Substitutions in an antibody Fv against a bacterial MarR family regulator

The starting design was an antibody Fv modelled against a mostly helical surface of a bacterial transcriptional regulator of the MarR family. Every structure and outcome described here is a prediction, not an experimental measurement.

Target sequence: MKKKFQELNFDFYIRGIGHSMRYANDQGLAGYNITNQQARLLGEIYDRLESNVEISRRILSKAMRLSGPSVTSLLNGLEKNGFIIRHTGNEDGRTMQIEITSKAMKFIDETNDIFTGTEEKLLCDFTEEEKEIFLELLKKAYKNIT

Starting design: VH: DVQLQESGPSLVKPSQTLSLTCSVTGDSRKSPRWSWIRKFPGNRLEYMGFVLYNGIINYNPSLKSRISITRDTSKNQYYLDLNSVTTEDTATYYCANNRGYYWGQGTLVTVSA VL: DIVLTQSPATLSVTPGNSVSLSCRASQSIDELLHWYQQKSHESPRLLIKYADELQSGIPSRFSGSGSGTDFTLSINSVETEDFGMYFCQQFKQGLTTFGGGTKLEIK

Computed backbone of the complex, before any changes:
């Protein structure tokens, strides 16, 4: 017996969940003069700076699943709006010299629960066992398509 | 309302490994980082290291050869192992969310023969 | 390596009077400094964020000021429950570090 693709509805739910989570996060970020993708990039930069891990455009592109030009555009926006400072002199190498500002540190502290709150909404009726299974299946699907 | 509780032995012999557990209740998954901090006799505070929500860790360089910080997110627990302890490691040990927004009650660990 | 120097080491005060506690950084940390209180047999409690932002639930008699290298915690009309240790903490560079503390005690 052959299952119809439409009856499984994986594409419908994956796209719908992605859109809904982005929408919820965008509503939480209203008033901070930062886009969802800029906030995600800022988080990646922050985590690496706090952990003394190397930062490069390639590393950020991989972490964000975005092209180099897209990451550059996000970096320019973060710098323009005062969230980061980029230092010249080492960009010809593969390592970027980035400093996060006090504005960015406060932003991260004030908005830490926006993204986790959206995830809590997603999982609110799951048991702990169901969350573990769901995450493992999501990781498997992620590997298959990336 | 995040609540943190340290647990583990109160007495450890020199050269052994000090192992502590931080159990967290409340809004624990909202914190970007979980820290271990200790207070020596004489009121000196030392930041030992942290683990981020995504598993990235960083250790105080003075402890780097002896310290391990790990987590079990399914149990909402964070662990500290400090190897090869000496009497100089006698302190009250705290876990804290972020850089110190909320602290556990602390647990006094004495290193003595 | 950013060193925070707190002064005085001990401050004796009669309840009802106001006091100021100093924290000096060895280099600029902008406003990236927190203040903590620790009473006997208790855990540290966050008082002031980012040099001057009062933490939720902390009495308004506490205030913070400063930026760069010089920071001040002020307590207007000290109350008996305010006695204990006070620590500053920087998070500008590297792993966070703490000052040596100021003990606030009854005169």
């Amino acid at each position: 017996m052959k299952k119809k693709f439409q009856e499984l509805n994986f594409d419908f739910y994956i796209r719908g969940i992605g859109h809904s989570m982005r929408y919820a996060n965008d509503q939480g970020l209203a008033g901070y003069n930062i886009t969802n993708q800029q906030a995600r990039l800022l988080g990646e930069i922050y985590d690496r700076l706090e952990s003394n891990v190397e930062i490069s455009r390639r590393i950020l592109s991989k972490a964000m699943r975005l092209s180099g030009p897209s990451v550059t555009s996000l970096l320019n926006g973060l710098e323009k709006n005062g969230f980061i400072i980029r230092h010249t002199g080492n960009e010809d190498g593969r390592t970027m010299q980035i400093e996060i500002t006090s504005k960015a540190m406060k932003f991260i502290d004030e908005t830490n629960d926006i993204f986790t709150g959206t995830e809590e909404k997603l999982l609110c009726d799951f048991t702990e066992e169901e969350k573990e299974i769901f995450l493992e299946l999501l990781k498997k699907a992620y590997k298959n398509i990336t | 309302d995040v609540q943190l509780q340290e647990s583990g032995p109160s007495l450890v012999k020199p050269s052994q490994t000090l192992s502590l557990t931080c159990s967290v209740t409340g809004d624990s998954r909202k914190s970007p980082r979980w820290s271990w901090i200790r207070k020596f006799p004489g009121n000196r505070l030392e930041y030992m290291g942290f683990v981020l929500y995504n598993g990235i860790i960083n250790y105080n360089p003075s402890l780097k050869s002896r310290i391990s910080i790990t987590r079990d997110t399914s149990k909402n627990q964070y662990y500290l192992d400090l190897n090869s302890v000496t009497t100089e490691d006698t302190a009250t040990y705290y876990c804290a969310n972020n850089r110190g927004y909320y602290w556990g009650q602390g647990t006094l660990v004495t290193v003595s023969a | 390596d950013i060193v925070l120097t707190q002064s005085p080491a001990t401050l004796s005060v009669t309840p009802g009077n106001s006091v100021s506690l100093s924290c000096r950084a060895s280099q600029s940390i902008d406003e990236l400094l927190h203040w903590y209180q620790q009473k006997s047999h208790e855990s540290p409690r966050l008082l002031i964020k980012y040099a001057d932002e009062l933490q939720s639930g902390i009495p308004s008699r506490f205030s913070g000021s400063g930026s760069g290298t010089d920071f001040t915690l002020s307590i207007n009309s000290v109350e008996t429950e305010d006695f204990g240790m006070y620590f500053c903490q920087q998070f500008k560079q590297g792993l966070t570090t703490f000052g040596g503390g100021t003990k606030l005690e009854i005169k």

Numbering is sequential along each chain, with no antibody scheme applied. Binder residues carry the prefix VH or VL, and residues without one belong to the target.

The heavy chain faced an acidic surface. VH R33 and VH F50 met E50, VH P32 rested on N112, and VH N98, VH R99 and VH Y101 converged on D109. In the light chain, VL L32, VL Y50 and VL F91 gathered around M105, while VL E53 and VL K92 formed salt bridges with K106 and E99, respectively. Each variant was built on and compared with the best design so far, called the parent.

Variant VH F50R + VH Y101R was predicted to behave as a severely compromised binder. In the parent, the phenylalanine lay against E50 and the tyrosine hydrogen-bonded to D109. Arginines might seem natural partners for these acids, but the variant could not be placed reliably on the target.

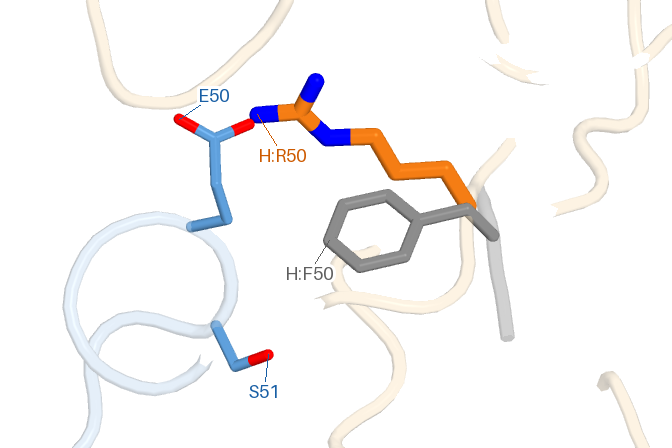
VH F50R laid onto the parent's pose, with the old side chain gray, the new one orange and target residues E50 and S51 blue. In every panel, a dashed line is a polar contact in that particular model; the text follows the consensus of the predictions, so the two can differ.

Upon VH I57N + VH Y101K, the complex was predicted to form less readily. VH position 57 only grazed S51 with either side chain, whereas the lysine lost the tyrosine's hydrogen bond to D109 and found no lasting partner. That loss seems the likelier cause, although VL E31 also let go of S102.

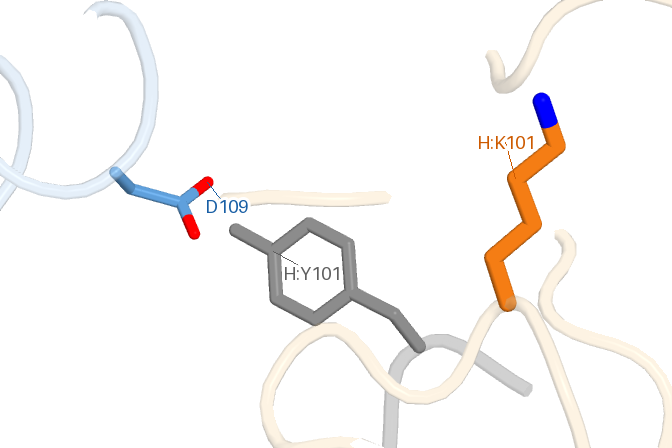
VH Y101K beside target D109.

Variant VH R33G was computed to be strongly affinity-lowering. This CDR-H1 arginine had hydrogen-bonded to Y46 and formed a salt bridge with E50. Glycine has no side chain to do either, which probably explains why no dependable binding mode emerged.

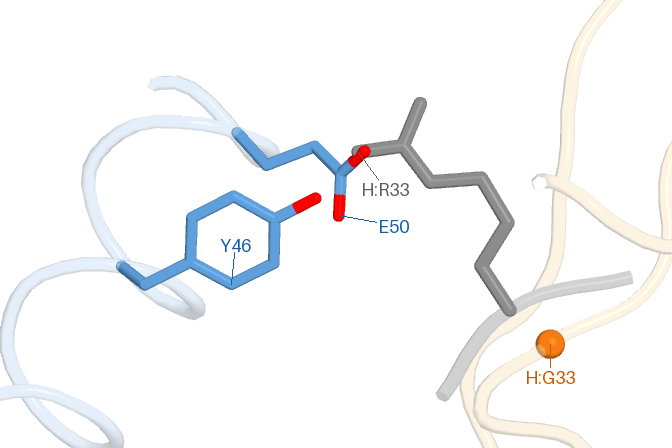
VH R33G with target Y46 and E50.

Variant VH P32Y behaved in the model as an improved binder and became the parent. Where proline had packed only against N112, tyrosine also reached Y46 and I108 and hydrogen-bonded to D109. Nearby, VH K30 gained a salt bridge with D113. A large ring with a polar tip appears to suit this partly hydrophobic, partly acidic patch.

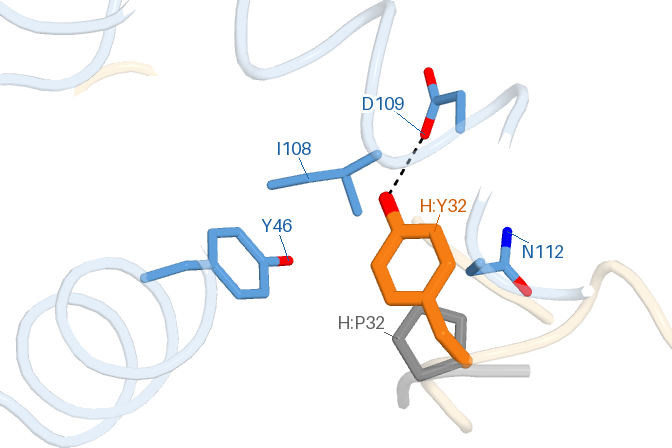
VH P32Y among target Y46, I108, D109 and N112.

Upon VH K30V + VH R33W, the modelled complex formed far less readily. The pair removed two positive charges from CDR-H1, and with them the salt bridges to D113 and E50. No trustworthy pose was found, suggesting that hydrophobic bulk could not stand in for these charges.

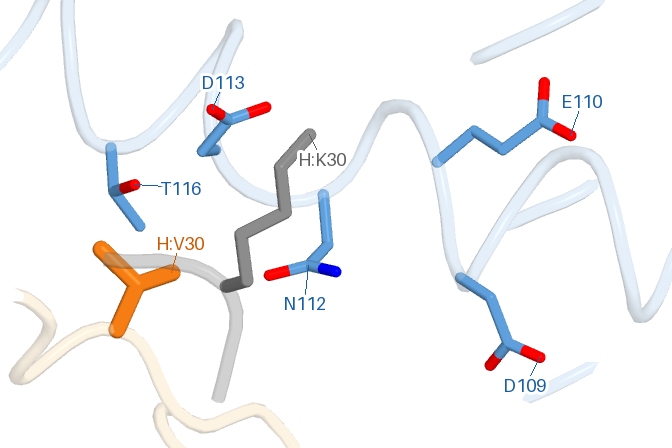
VH K30V laid onto the parent's pose, near target D109, E110, N112, D113 and T116.

Variant VH Y32F + VH R99K was predicted to lower affinity. Phenylalanine kept Y46 and N112 but lost I108 and, lacking a hydroxyl, the bond to D109. Lysine retained the arginine's hydrogen bond to Y46 but not its salt bridge with E50. Both substitutions were conservative, yet either could have been costly.

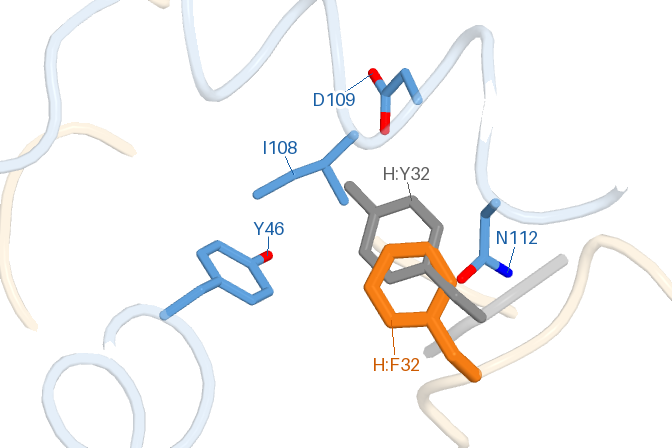
VH Y32F with target Y46, I108, D109 and N112.

Variant VH R29F + VH Y101I was modelled as a compromised binder. The arginine had only skimmed the target, while phenylalanine settled against T116, G117 and E120. However, isoleucine gave up the hydrogen bond to D109, and VH K30 lost its hold on N112 and D113. The new packing apparently did not repay those losses.

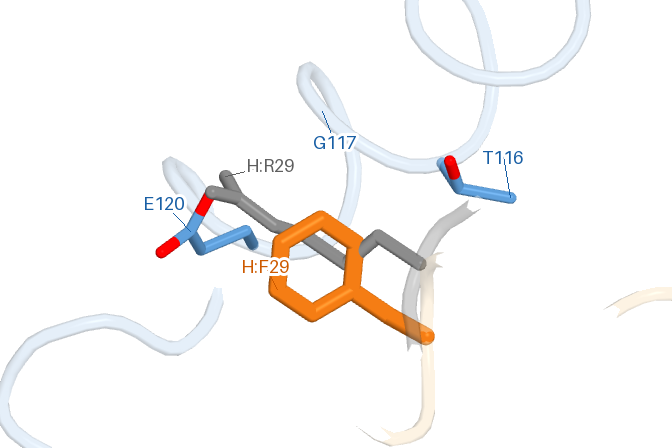
VH R29F near target T116, G117 and E120, with the parent laid onto the new pose.

Upon VH Y32P + VL E31K, the complex was expected to form about as readily, and the parent was kept. Restoring proline left only the N112 contact at that position. In CDR-L1, lysine dropped the glutamate's hydrogen bond to S102, but VL D30 bonded to the S102 backbone and escaped the like charge of E99. Since tyrosine alone had outperformed proline, the light-chain substitution may have offset its removal.

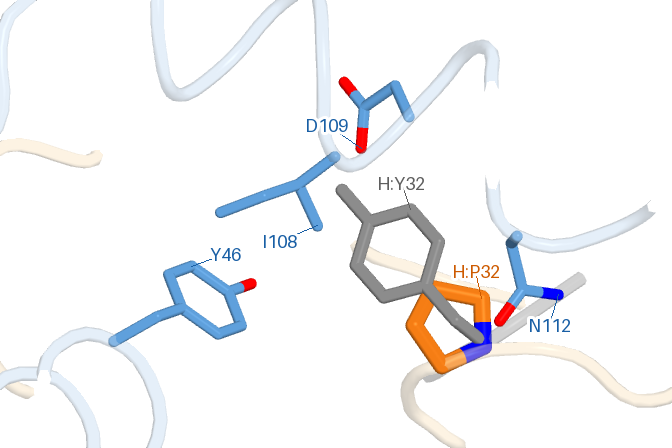
VH Y32P with target Y46, I108, D109 and N112.

Variant VL E53M was computed to be roughly affinity-preserving and was not carried forward. This CDR-L2 position traded a salt bridge with K106 for packing against the same residue. Lysine offers both a charged tip and a hydrocarbon stem, so either partner may serve.

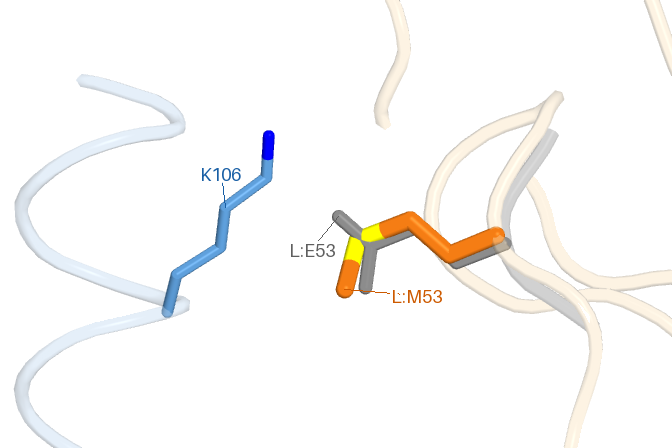
VL E53M beside target K106.

Variant VH F50R was predicted to behave as a much poorer binder. Arginine did replace the ring's packing on E50 with a salt bridge, but the pose shifted, breaking the VH K30 salt bridge with D113 and the VH Y32 hydrogen bond to D109. A locally attractive charge pair seems to have disturbed the wider fit.

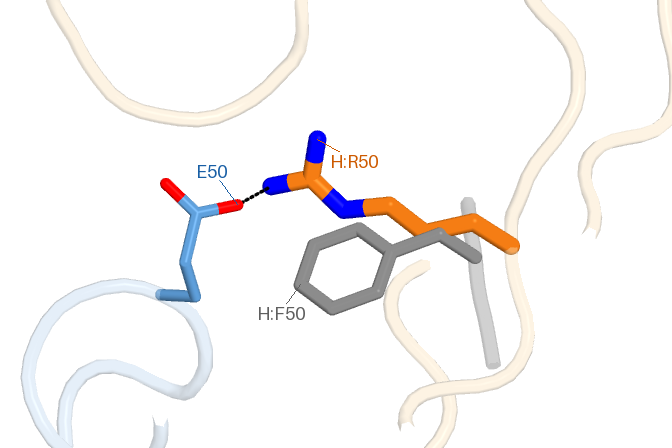
VH F50R beside target E50.

Upon VH Y32L + VH N58Y, the modelled complex formed less readily. Leucine held only N112, giving up Y46, I108 and D109. In CDR-H2, the new tyrosine leaned on S51 in place of the asparagine's hydrogen bond to the E50 backbone. Each substitution removed a polar anchor, so both may have contributed.

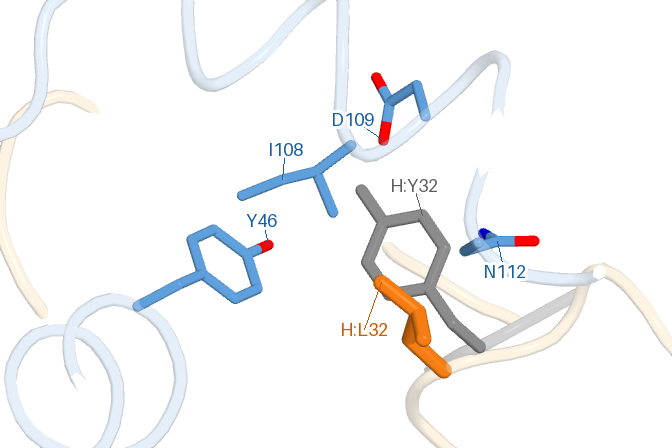
VH Y32L with target Y46, I108, D109 and N112.

Variant VH S28T + VL E31K was predicted to enhance affinity and became the parent. Neither residue at VH position 28 engaged the target steadily, and the lysine merely brushed S102, to which glutamate had bonded. The gains lay elsewhere: VH L52 packed against E50, and VL D30 again bonded to the S102 backbone and no longer sat close to E99. This recurring rearrangement suggests an indirect benefit from VL E31K, though it was never tested alone.

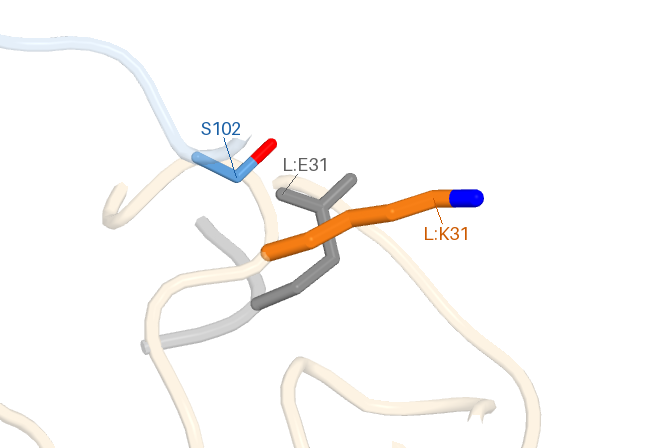
VL E31K beside target S102.

Variant VH R29Y + VH Y53F behaved in the model as a weaker binder. Tyrosine replaced a loosely engaged arginine and packed against D113 and E120, while phenylalanine exchanged a hydrogen bond to D47 for contact with T116. VH K30 lost its links to E110, N112 and D113. As before, an aromatic neighbour may have displaced this lysine.

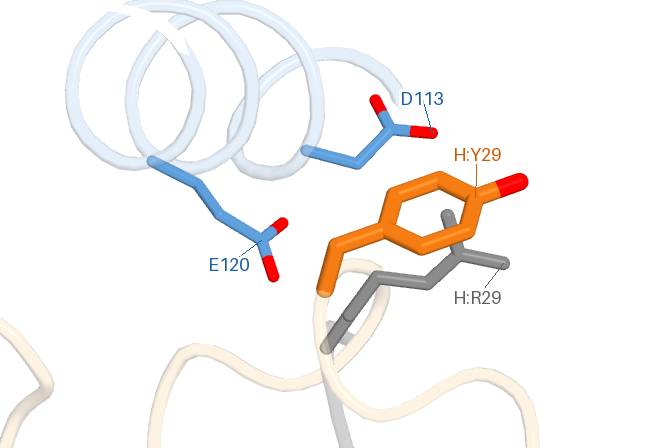
VH R29Y with target D113 and E120.

Upon VH F50D + VH Y101P, the complex was predicted to form far less readily. Neither new residue kept a stable contact, so the packing on E50 and the bond to D109 disappeared, and VH K30 also loosened. Aspartate was plausibly repelled by E50, while proline may have strained CDR-H3.

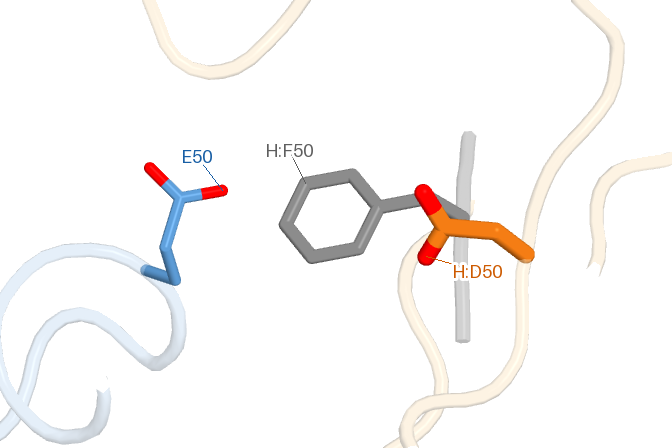
VH F50D beside target E50.

Variant VH Y32P + VH L52S was computed to be affinity-lowering. Proline gave up I108 and D109, serine lost the leucine's contact with E50, and VH K30 and VH Y53 shed hydrogen bonds. New contacts from VH R29 and VH R33 apparently could not compensate for the smaller side chains.

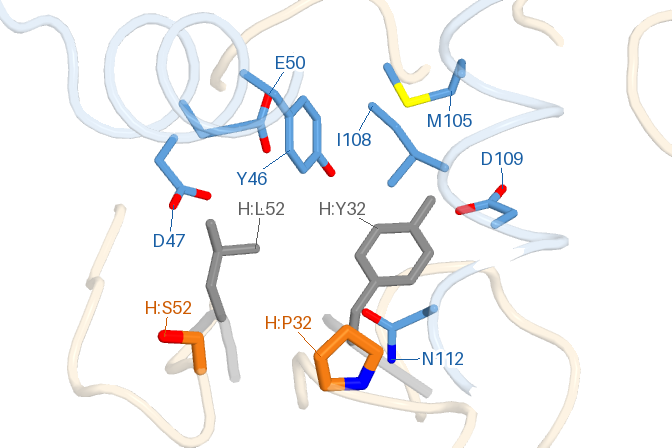
VH Y32P + VH L52S with target Y46, D47, E50, M105, I108, D109 and N112.

Variant VH N58Y + VL D30E was modelled as a severely compromised binder. Tyrosine again swapped the E50 backbone bond for packing on S51. The longer glutamate kept the bond to the S102 backbone but lost the one to its side chain, and brought negative charge near E99. Repulsion may therefore have compounded the missing hydrogen bonds.

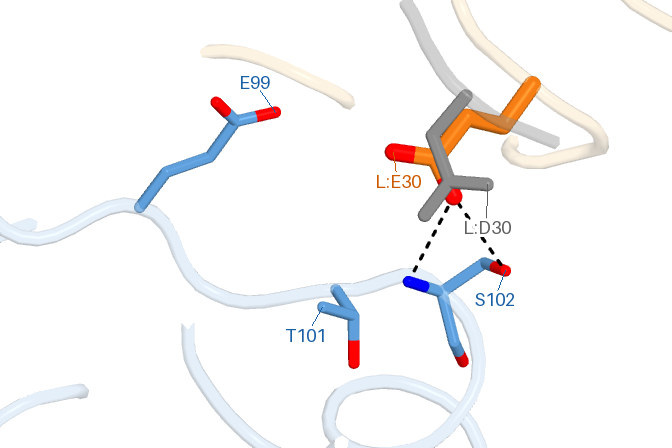
VL D30E with target E99, T101 and S102.

Upon VH Y53T + VL G94A, the complex was predicted to form more readily, and both substitutions were kept. Threonine lost the tyrosine's bond to D47 and made no steady contact. In CDR-L3, alanine packed against E50, which glycine had hardly reached, and VH R99 gained contact with M105. The added methyl group is a plausible source of the gain, but the two effects were not separated.

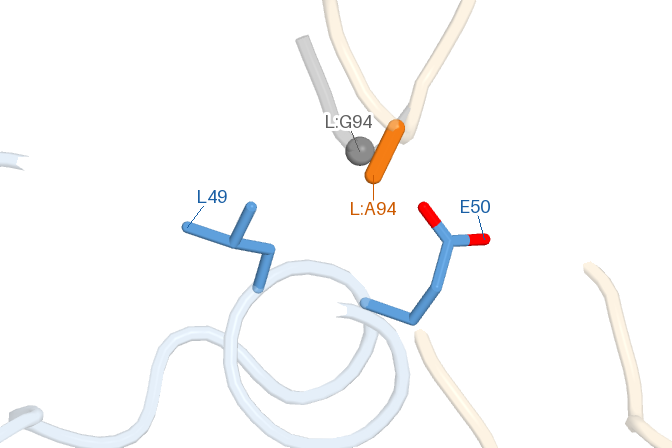
VL G94A with target L49 and E50.

This last variant was the best overall, carrying VH S28T + VH P32Y + VH Y53T + VL E31K + VL G94A. It was predicted to be a far better binder than the starting design, with moderate confidence in its modelled interface.

Final design: VH: DVQLQESGPSLVKPSQTLSLTCSVTGDTRKSYRWSWIRKFPGNRLEYMGFVLTNGIINYNPSLKSRISITRDTSKNQYYLDLNSVTTEDTATYYCANNRGYYWGQGTLVTVSA VL: DIVLTQSPATLSVTPGNSVSLSCRASQSIDKLLHWYQQKSHESPRLLIKYADELQSGIPSRFSGSGSGTDFTLSINSVETEDFGMYFCQQFKQALTTFGGGTKLEIK

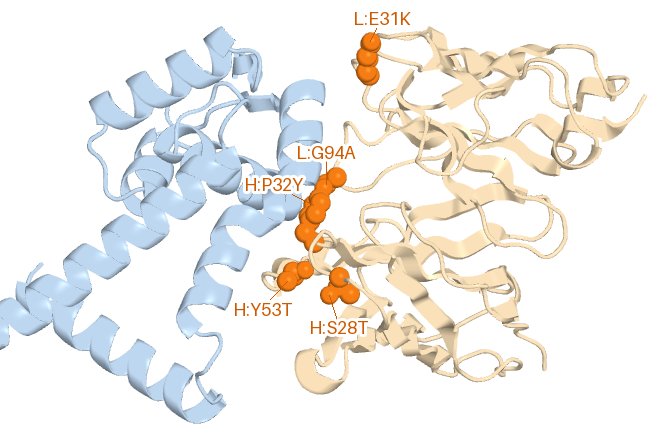
The final complex, with the target pale blue, the binder pale orange and side chains that differ from the start as orange spheres.

Against this target, the predictions favored tyrosine at VH position 32, where it combined packing on Y46, I108 and N112 with a hydrogen bond to D109. They favored keeping positive charges at VH K30 for D113 and at VH R33 and VH R99 for E50, with VH F50, VH L52 and VL A94 supplying nonpolar contact around E50. Hydrogen bonds from VH N58 and VH Y101 also appeared worth keeping. Among these positions, only VH 32, 33 and 50 were tested singly, so the other preferences are less certain.

In the light chain, the favored design paired a short aspartate at VL position 30, bonded to S102, with a neighbouring lysine. The hydrophobic cluster around M105 persisted but was never varied, and VL position 53 tolerated methionine. The predictions argued against a charge at VH position 50 and, from paired substitutions, against aromatics at VH position 29, replacing VH Y101, or extending an acid toward E99. Although the site is acidic, they did not reward trading a well-placed aromatic ring for positive charge.